The target is an ECF-subfamily RNA polymerase sigma-70 factor from Fodinibius, possibly just one domain of it.

Target sequence: MKGIDDHILVQRIKEGDRESFKKLYNRYHQPLYYLSKKYLKDEIFAKDAVQDIFVKVWKKRDELNASSSIKSFLFTMLKNHLLNMIRDKKNHRKILNELKHTDFSSSVSNPIENKVIYSEYLDFLKKAIKKLSPAERKVFQMKSFEGLSNDEIAERNEVSVNTVKTQYYLSSKFVRNYLKKHADLFIFLIVSLFQVKDSF

Starting antibody Fv, with VH and VL each numbered sequentially: VH: QVQLQQPGAELVKPGASVKLSCKASGYGSLLSPIHWVKQRPGHGLEWIGEIFLLTEDTNYNEKIQKKATLTADKSSSTAFMQLSSLTSEDSAVYYCARKANRGGFAVWGAGTTVTVSS VL: DILLTQSPAILSVSPGERVSFSCRASQSVKNRLHWYQQRTNGSPRLLIKYASTLESGIPSRFSGSGSGTDFTLSINSVESEDIANYYCQQSRRLPWTFGSGTKLEIK

Predicted starting complex, target first:
């Protein structure tokens, strides 16, 4: 695309110029969308992924590097975002379904070591949840632990269903990334296992 | 199988406080919230509030005067409800309950009968 | 508060008869309406969730219907073990509220 150089758009975006942000969006949203759709195979999630990327760009505009390739930055952000979304969507649902019918009260293979791993996981999970905003924390716990649907949460919190979807997406992403960074081994898998059992 | 254990009875004097316990069993028992329900003879069932055991985040019934304070002990998987400034109107059976699956309260404790009497 | 009105207060029927319990909400609760059985000296027992979904382990003679403001619990052939109080409960809006209950008596 011809026109203003990306460096100039980024510098103006850092200064709060919304027109430059709109121009950057218009320049890159289609390529980002098609890549998202290729991996997610879902138009709604692909649009959400692109929106999430540009929301991040605007919210963290002060941290942008105008002398670096914003194109490379956008596609790197998208790749990391898509990997997390695919894992969260597929693994979360599959793990929840499998655990619905599993009895962990009879586990015998290494109870002492499993208790230590579980306690460490719960400490990190508590820390992650406490770092969420109040609104995100409510939605995360209601959906993940109480098992409420998006509609039920929207009714309870007196917000739109789209607000609930966004809050759950952002909160679950934060918790996942926090646990990946601070917890060892398959602790995230163990989290999903225990969330399913308690929720049901 | 998730179960909720409650003591059977508490006898207390007017003006005093009492702390009721609800012990949940199983490893996953810390994640799902515990709800508390009051049943007075002739007054049916009244939802008091809920607590998420891991974080101690609470939601209370805002439509009644707050008599209850909900707390939790993660290490023992136990929820607590402290009732303060007791009167005869607080004489009731107090249940803890939990959703084992979506919808209603599928798991109930046996209830604690609180009697407020001189 | 969403008020749940149950009627009648007492139902007296013979074994094998069909019985219906009524619950009316003061405003729409959509399908967020649940039914409980409570025997004398017992804890509440979940029968029906989301107006019409039978809880696992509950006999098929129990069924639920309705949406919005008018709900019905039915037992198609009453048995002696069904002697209990029956409560409806809504979970659409805080605070959660329960109906006043209907007592089932069997001759």
């Amino acid at each position: 695309m011809k026109g203003i150089d990306d460096h100039i758009l980024v510098q103006r975006i850092k200064e709060g110029d919304r027109e430059s942000f709109k121009k950057l969006y218009n320049r890159y949203h289609q390529p980002l969308y098609y890549l998202s759709k290729k991996y997610l195979k879902d138009e709604i999630f692909a649009k959400d992924a692109v929106q999430d990327i540009f929301v991040k760009v605007w919210k963290k505009r002060d941290e942008l590097n105008a002398s670096s390739s914003i194109k490379s930055f956008l596609f790197t952000m998208l790749k990391n975002h898509l990997l997390n979304m695919i894992r969260d969507k597929k693994n979360h649902r599959k793990i929840l379904n499998e655990l619905k019918h599993t009895d962990f009260s009879s586990s015998v293979s290494n109870p002492i070591e499993n208790k230590v791993i579980y306690s460490e996981y719960l400490d990190f999970l508590k820390k992650a949840i406490k770092k969420l905003s109040p609104a995100e924390r409510k939605v995360f716990q209601m959906k993940s632990f109480e098992g409420l649907s998006n509609d039920e949460i929207a009714e309870r919190n007196e917000v739109s269903v789209n607000t609930v979807k966004t809050q759950y997406y952002l909160s679950s992403k934060f918790v996942r990334n926090y646990l990946k960074k601070h917890a060892d081994l398959f602790i995230f898998l163990i989290v999903s296992l225990f969330q399913v059992k308690d929720s049901f | 199988q998730v179960q909720l254990q409650q003591p059977g009875a508490e006898l207390v004097k007017p003006g005093a406080s009492v702390k009721l316990s609800c012990k949940a069993s199983g490893y996953g028992s810390l994640l799902s919230p515990i709800h508390w329900v009051k049943q007075r003879p002739g007054h049916g069932l009244e939802w008091i509030g809920e607590i998420f055991l891991l974080t101690e985040d609470t939601n209370y019934n805002e439509k009644i005067q707050k008599k209850a304070t909900l707390t939790a002990d993660k290490s023992s998987s136990t929820a607590f409800m402290q009732l303060s400034s007791l009167t005869s109107e607080d004489s009731a059976v107090y249940y803890c309950a939990r959703k084992a699956n979506r919808g209603g309260f599928a798991v109930w404790g046996a209830g604690t009968t609180v009697t407020v009497s001189s | 508060d969403i008020l749940l009105t149950q009627s009648p207060a007492i139902l007296s029927v013979s074994p094998g008869e069909r019985v219906s319990f009524s619950c009316r909400a003061s405003q729409s609760v959509k399908n967020r309406l649940h039914w409980y059985q409570q025997r004398t000296n017992g804890s509440p027992r979940l029968l029906i969730k989301y107006a019409s979904t039978l809880e696992s382990g509950i006999p098929s003679r129990f069924s639920g219907s309705g949406s919005g403001t008018d709900f019905t619990l039915s037992i198609n052939s009453v048995e002696s073990e069904d002697i209990a109080n029956y409560y409806c409960q809504q979970s659409r809006r805080l605070p959660w509220t329960f109906g006043s209950g209907t007592k089932l008596e069997i001759k």

All structures here are computed, and every effect on binding is a model's judgment of a predicted interface, not a measurement.

What happens with VH L54I in CDR-H2 and VL R92K in CDR-L3? Predicted binding is essentially unchanged, and the starting design remains the current lead. VH Leu54 lies against the target's Leu122, Leu125 and Lys126, and in a somewhat altered pose isoleucine keeps Leu122 and Lys126 but misses Leu125. VL Lys92 rests against the target's Glu155, as arginine does. Both mutations preserve the side chain's character, which probably explains the tolerance.

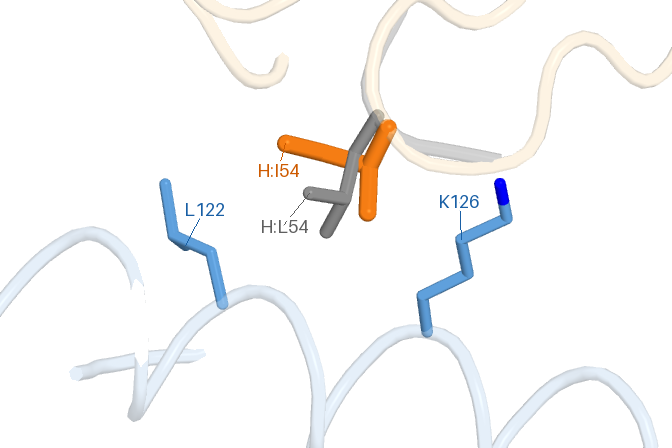
VH L54I near the target's Leu122 and Lys126, with the old binder laid onto the new pose, the old side chain in gray, the new one in orange and target residues in blue. Only one of the repeated predictions is pictured each time, with dashes for its possible hydrogen bonds; only those that persist from model to model count as bonds in the text.

How does VL Y50N, in CDR-L2, compare? This variant is a poorer predicted binder. VL Tyr50 both leans against the target's Glu152 and hydrogen bonds to it, whereas the shorter asparagine makes no lasting contact. The binder moves, and VL Arg32 gains a salt bridge to Glu152 while VH Arg102 loses its hydrogen bond to the backbone of the target's Gly147. The new bridge apparently cannot replace tyrosine's reach and broad ring.

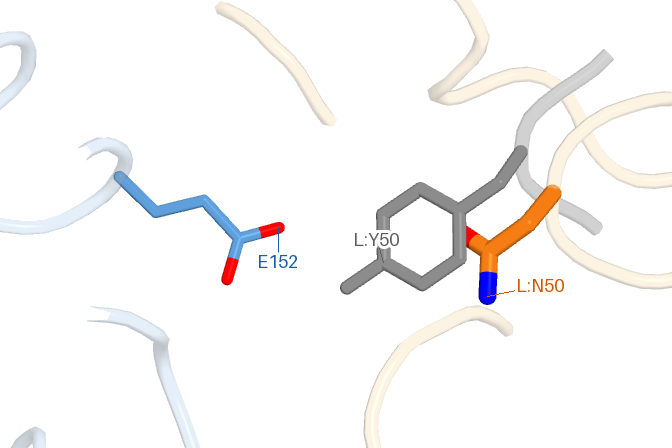
VL Y50N beside the target's Glu152.

What about VH S32N in CDR-H1 together with VH F52L in CDR-H2? The pair is expected to hurt. VH position 32 only grazes the target with either side chain. VH Leu52 still meets the target's Gln141 and Phe145, but has no aromatic face to offer them. As the binder resettles, VH Thr55 loses its hydrogen bond to Gln141, though VH Arg102 gains a salt bridge to the target's Glu152. Losing the ring is a plausible cause, but the mutations are not separated.

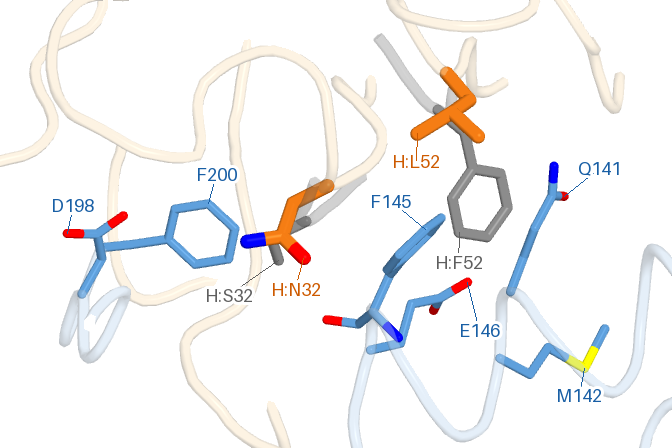
VH F52L and S32N, with target residues including Gln141, Met142, Phe145 and Glu146.

What does VH P33A do in CDR-H1? Predicted binding is stronger, and this variant becomes the current lead. Proline and alanine both sit against the target's Glu146, so the contacts do not explain the gain. Alanine is smaller and frees the backbone from proline's ring, which may let the loop settle more comfortably.

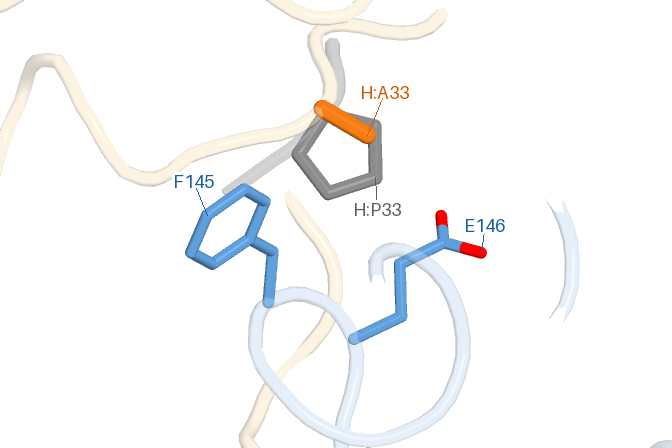
VH P33A next to the target's Phe145 and Glu146.

With VH Ala33 in place, how does VH T55Q in CDR-H2 fare? It is computed to be strongly unfavorable. VH Thr55 nestles against the target's Ile129 and Gln141, hydrogen bonds to Gln141, and uses its backbone to bond with Lys130. Glutamine keeps the Ile129 contact but trades the rest for a hydrogen bond to the backbone of the target's Lys126. Farther off, VH His35 loses its hydrogen bond to the target's Glu146. A longer side chain seems a poor fit here, even a polar one.

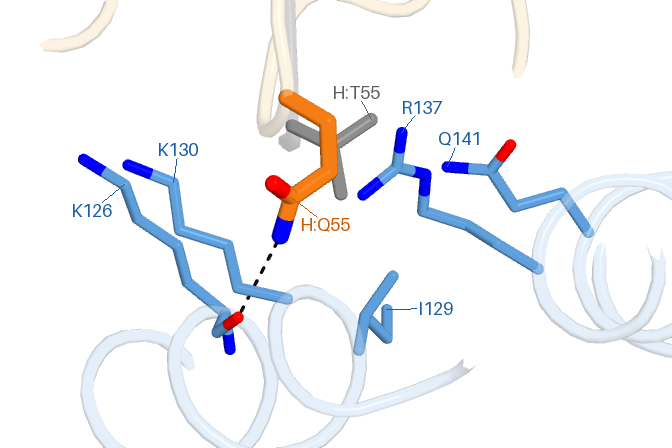
VH T55Q among the target's Lys126, Ile129, Lys130, Arg137 and Gln141.

What follows from pairing VH L54Y with VL R92Q? The variant is far less likely to bind, by the model, which cannot place it on the target with any certainty. In the current lead, VH Leu54 fits among the target's Leu122, Leu125, Lys126 and Phe145, and VL Arg92 lies against its Glu155. Tyrosine might crowd the greasy patch, and glutamine removes a positive charge beside an acid. Either or both could be responsible.

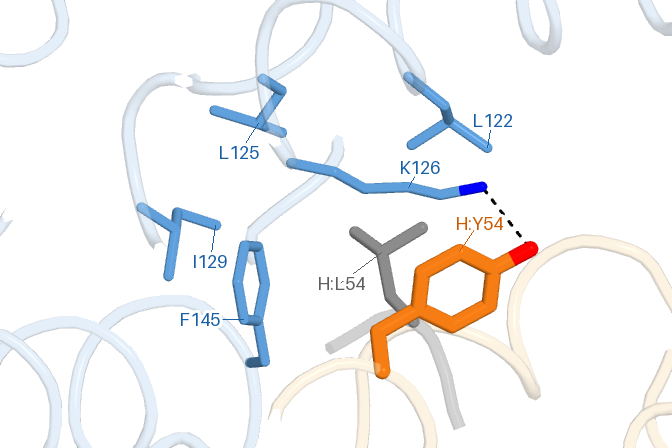
VH L54Y with the target's Leu122, Leu125, Lys126, Ile129 and Phe145.

Does VL R93K, in CDR-L3, make a difference? Predicted binding stays about level, so the current lead is retained. VL Arg93 forms a salt bridge with Glu158 in a target loop, while lysine finds no regular partner. The bridge therefore seems to contribute little, as is common for ion pairs exposed to water.

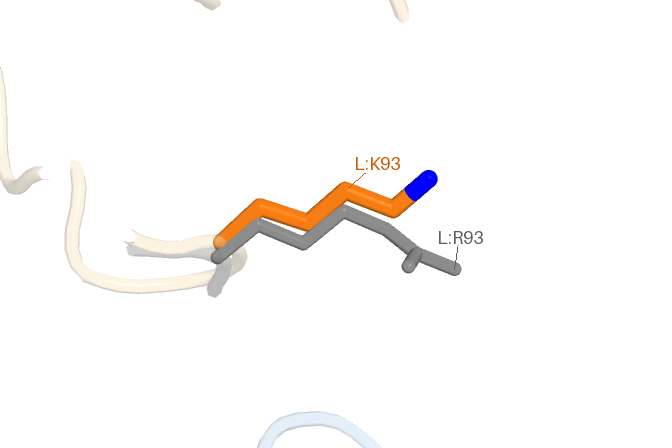
VL R93K, with the old binder laid onto the new pose and no target residue near enough to draw.

What is the effect of VH T55E? Predicted binding is much weaker, and no reliable arrangement of the complex emerges. Glutamate might seem to suit the target's nearby Lys126, Lys130 and Arg137. Yet it is as long as glutamine, and would bring a charge to where threonine touches the target's Ile129 and bonds to Gln141. Fit probably matters more than complementary charge, though there are no dependable new contacts to confirm this.

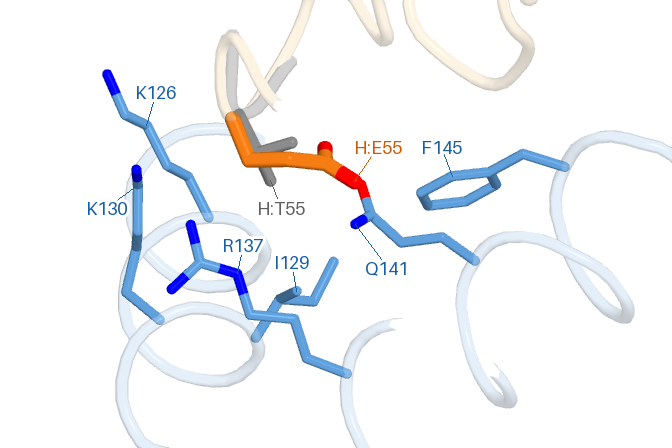
VH T55E laid onto the earlier design's pose, near target residues including Ile129, Lys130, Arg137 and Gln141.

How do VH F52I and VH D57E, both in CDR-H2, work together? They give a poorer predicted binder. VH Ile52 touches the target's Gln141, Phe145 and Glu146, just as phenylalanine does. VH Glu57 keeps aspartate's hydrogen bond to Gln141 but loses its salt bridge to the target's Arg137. The binder repositions, gaining hydrogen bonds to the target's backbone at Phe145 and Glu146, while VH Thr55 loses its bond to Lys130. The missing ring and the longer acid may each disturb the loop's seating.

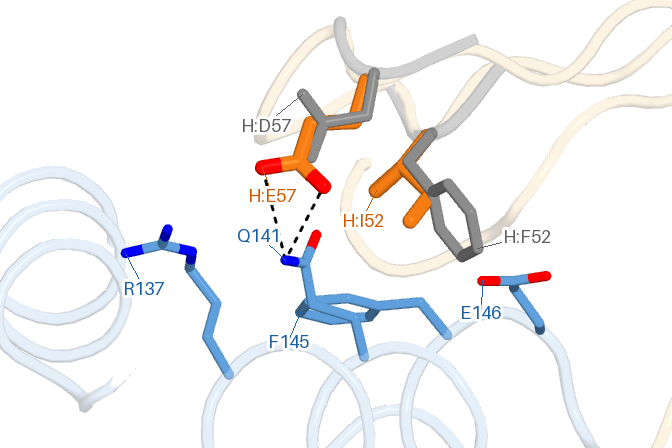
VH F52I and D57E with the old binder laid onto the new pose, beside the target's Arg137, Gln141, Phe145 and Glu146.

And VH T55L combined with VH N101R in CDR-H3? This is expected to hurt considerably. VH Leu55 lies against the target's Lys126, Ile129 and Lys130, but threonine's hydrogen bonds are gone. VH Arg101 bonds to the backbone of the target's Ser144, where asparagine only skims Glu146 and Gly147. In the changed pose, VH Phe52 parts from the target's Phe145 and VH His35 from Glu146. Leucine is not isolated here, but the result agrees with the other larger replacements for VH Thr55.

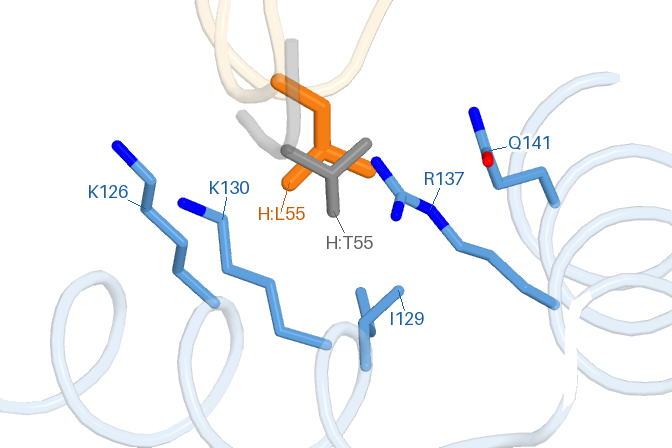
VH T55L among the target's Lys126, Ile129, Lys130, Arg137 and Gln141.

What comes of VH G28T in CDR-H1 alongside VL Y50N? The combination is computed to be unfavorable. VH position 28 merely brushes the target's Tyr118, before and after. VL Asn50 again gives up tyrosine's hold on the target's Glu152, although VL Arg32 now touches that residue. Since Y50N alone also weakens predicted binding, it is the likelier cause.

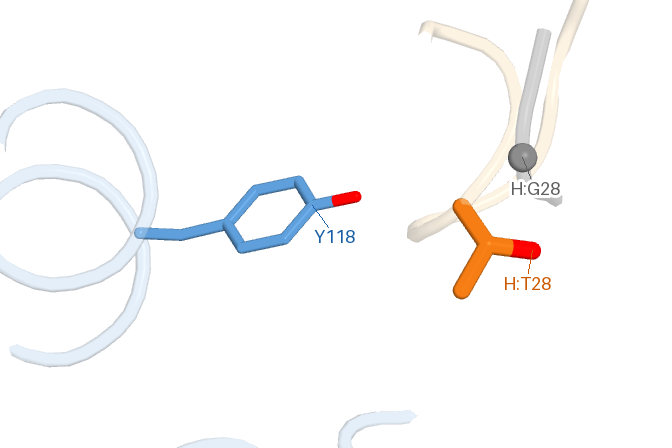
VH G28T near the target's Tyr118.

How about VH R102G in CDR-H3 with VL K30R in CDR-L1? This variant is a better predicted binder and takes over as the current lead, keeping VH Ala33. By this stage VH Arg102 has no consistent target partner, whereas glycine makes a main-chain hydrogen bond to the backbone of the target's Glu146. Shedding a bulky side chain may let the loop approach more closely. VL Arg30 preserves lysine's salt bridge to the target's Glu155, and VL Arg93 loses its seemingly dispensable bridge to Glu158. The new backbone bond is an attractive explanation, but the credit belongs to the pair.

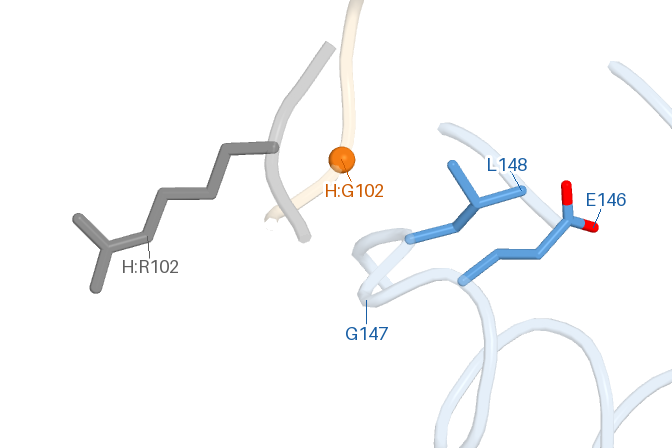
VH R102G by the target's Glu146, Gly147 and Leu148.

On that background, what does VH F52W do? Predicted binding is weaker. Tryptophan keeps phenylalanine's contacts with the target's Gln141, Phe145 and Glu146 and also reaches Met142. However, VH Asp57 loses its salt bridge to the target's Lys130, VH Thr55 no longer rests against Gln141, and VH Ala33 comes away from Glu146. The larger ring appears to gain surface at its neighbors' expense.

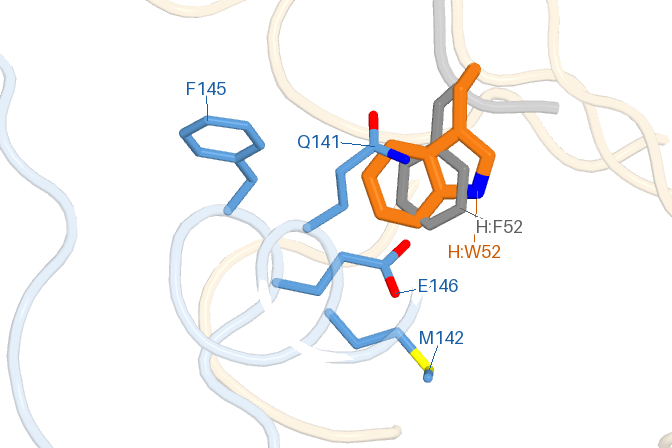
VH F52W against the target's Gln141, Met142, Phe145 and Glu146.

What if VH F52W is paired with VL R93K? This variant is also less likely to bind than the current lead, by the model. VH Trp52 again adds the target's Met142 while VH Ala33 and Thr55 lose close contacts, and VH Leu31 leaves the target's Leu122. VL position 93 goes from faint contact with the target's Glu155 and Glu158 to nothing persistent. Given each mutation's result alone, tryptophan is the probable cause.

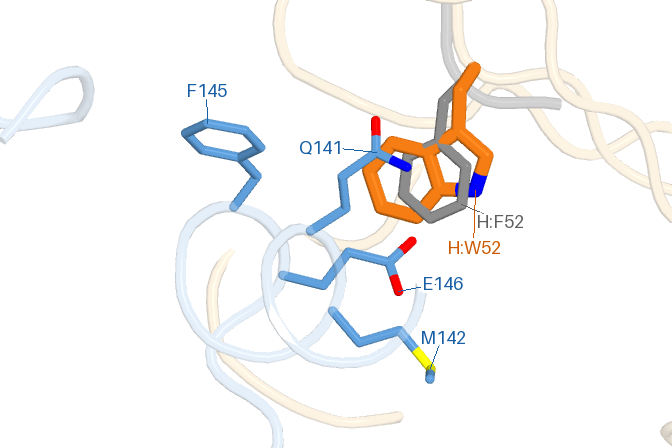
VH F52W in the variant with VL R93K, shown with the target's Gln141, Met142, Phe145 and Glu146.

The best design overall carries VH P33A, VH R102G and VL K30R. It is a far better predicted binder than the start, with a confidently modelled interface.

Final sequence: VH: QVQLQQPGAELVKPGASVKLSCKASGYGSLLSAIHWVKQRPGHGLEWIGEIFLLTEDTNYNEKIQKKATLTADKSSSTAFMQLSSLTSEDSAVYYCARKANGGGFAVWGAGTTVTVSS VL: DILLTQSPAILSVSPGERVSFSCRASQSVRNRLHWYQQRTNGSPRLLIKYASTLESGIPSRFSGSGSGTDFTLSINSVESEDIANYYCQQSRRLPWTFGSGTKLEIK

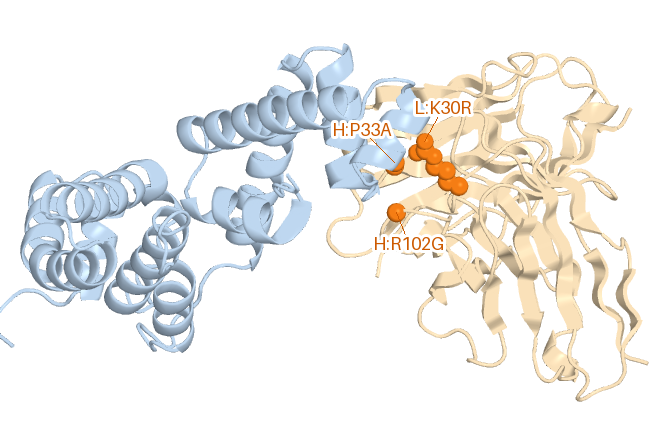
The whole final complex, with the target in pale blue, the binder in pale orange and side chains that differ from the start as orange spheres.

So what does this target want from a binder? The predictions favor a closely fitted CDR-H2. That means a mid-sized aromatic, VH Phe52, against the target's Gln141 and Phe145; an aliphatic residue at VH 54 by its Leu122; compact, hydrogen-bonding VH Thr55 at its Ile129 and Gln141; and a short acid, VH Asp57, facing its Lys130 and Arg137. Around the target's Glu146 they favor small residues, VH Ala33 and, as tested with VL Arg30, VH Gly102.

On the light chain, the favored design holds the target's Glu152 with VL Tyr50, meets its Glu155 with positive side chains at VL 30, 32 and 92, and rests VL Leu94 and Trp96 against its Arg156. The predictions argue against lengthening VH Thr55, shortening VL Tyr50 or enlarging VH Phe52. Variants with an aliphatic residue at VH 52 or tyrosine at VH 54 are also disfavored, though each carries a second mutation.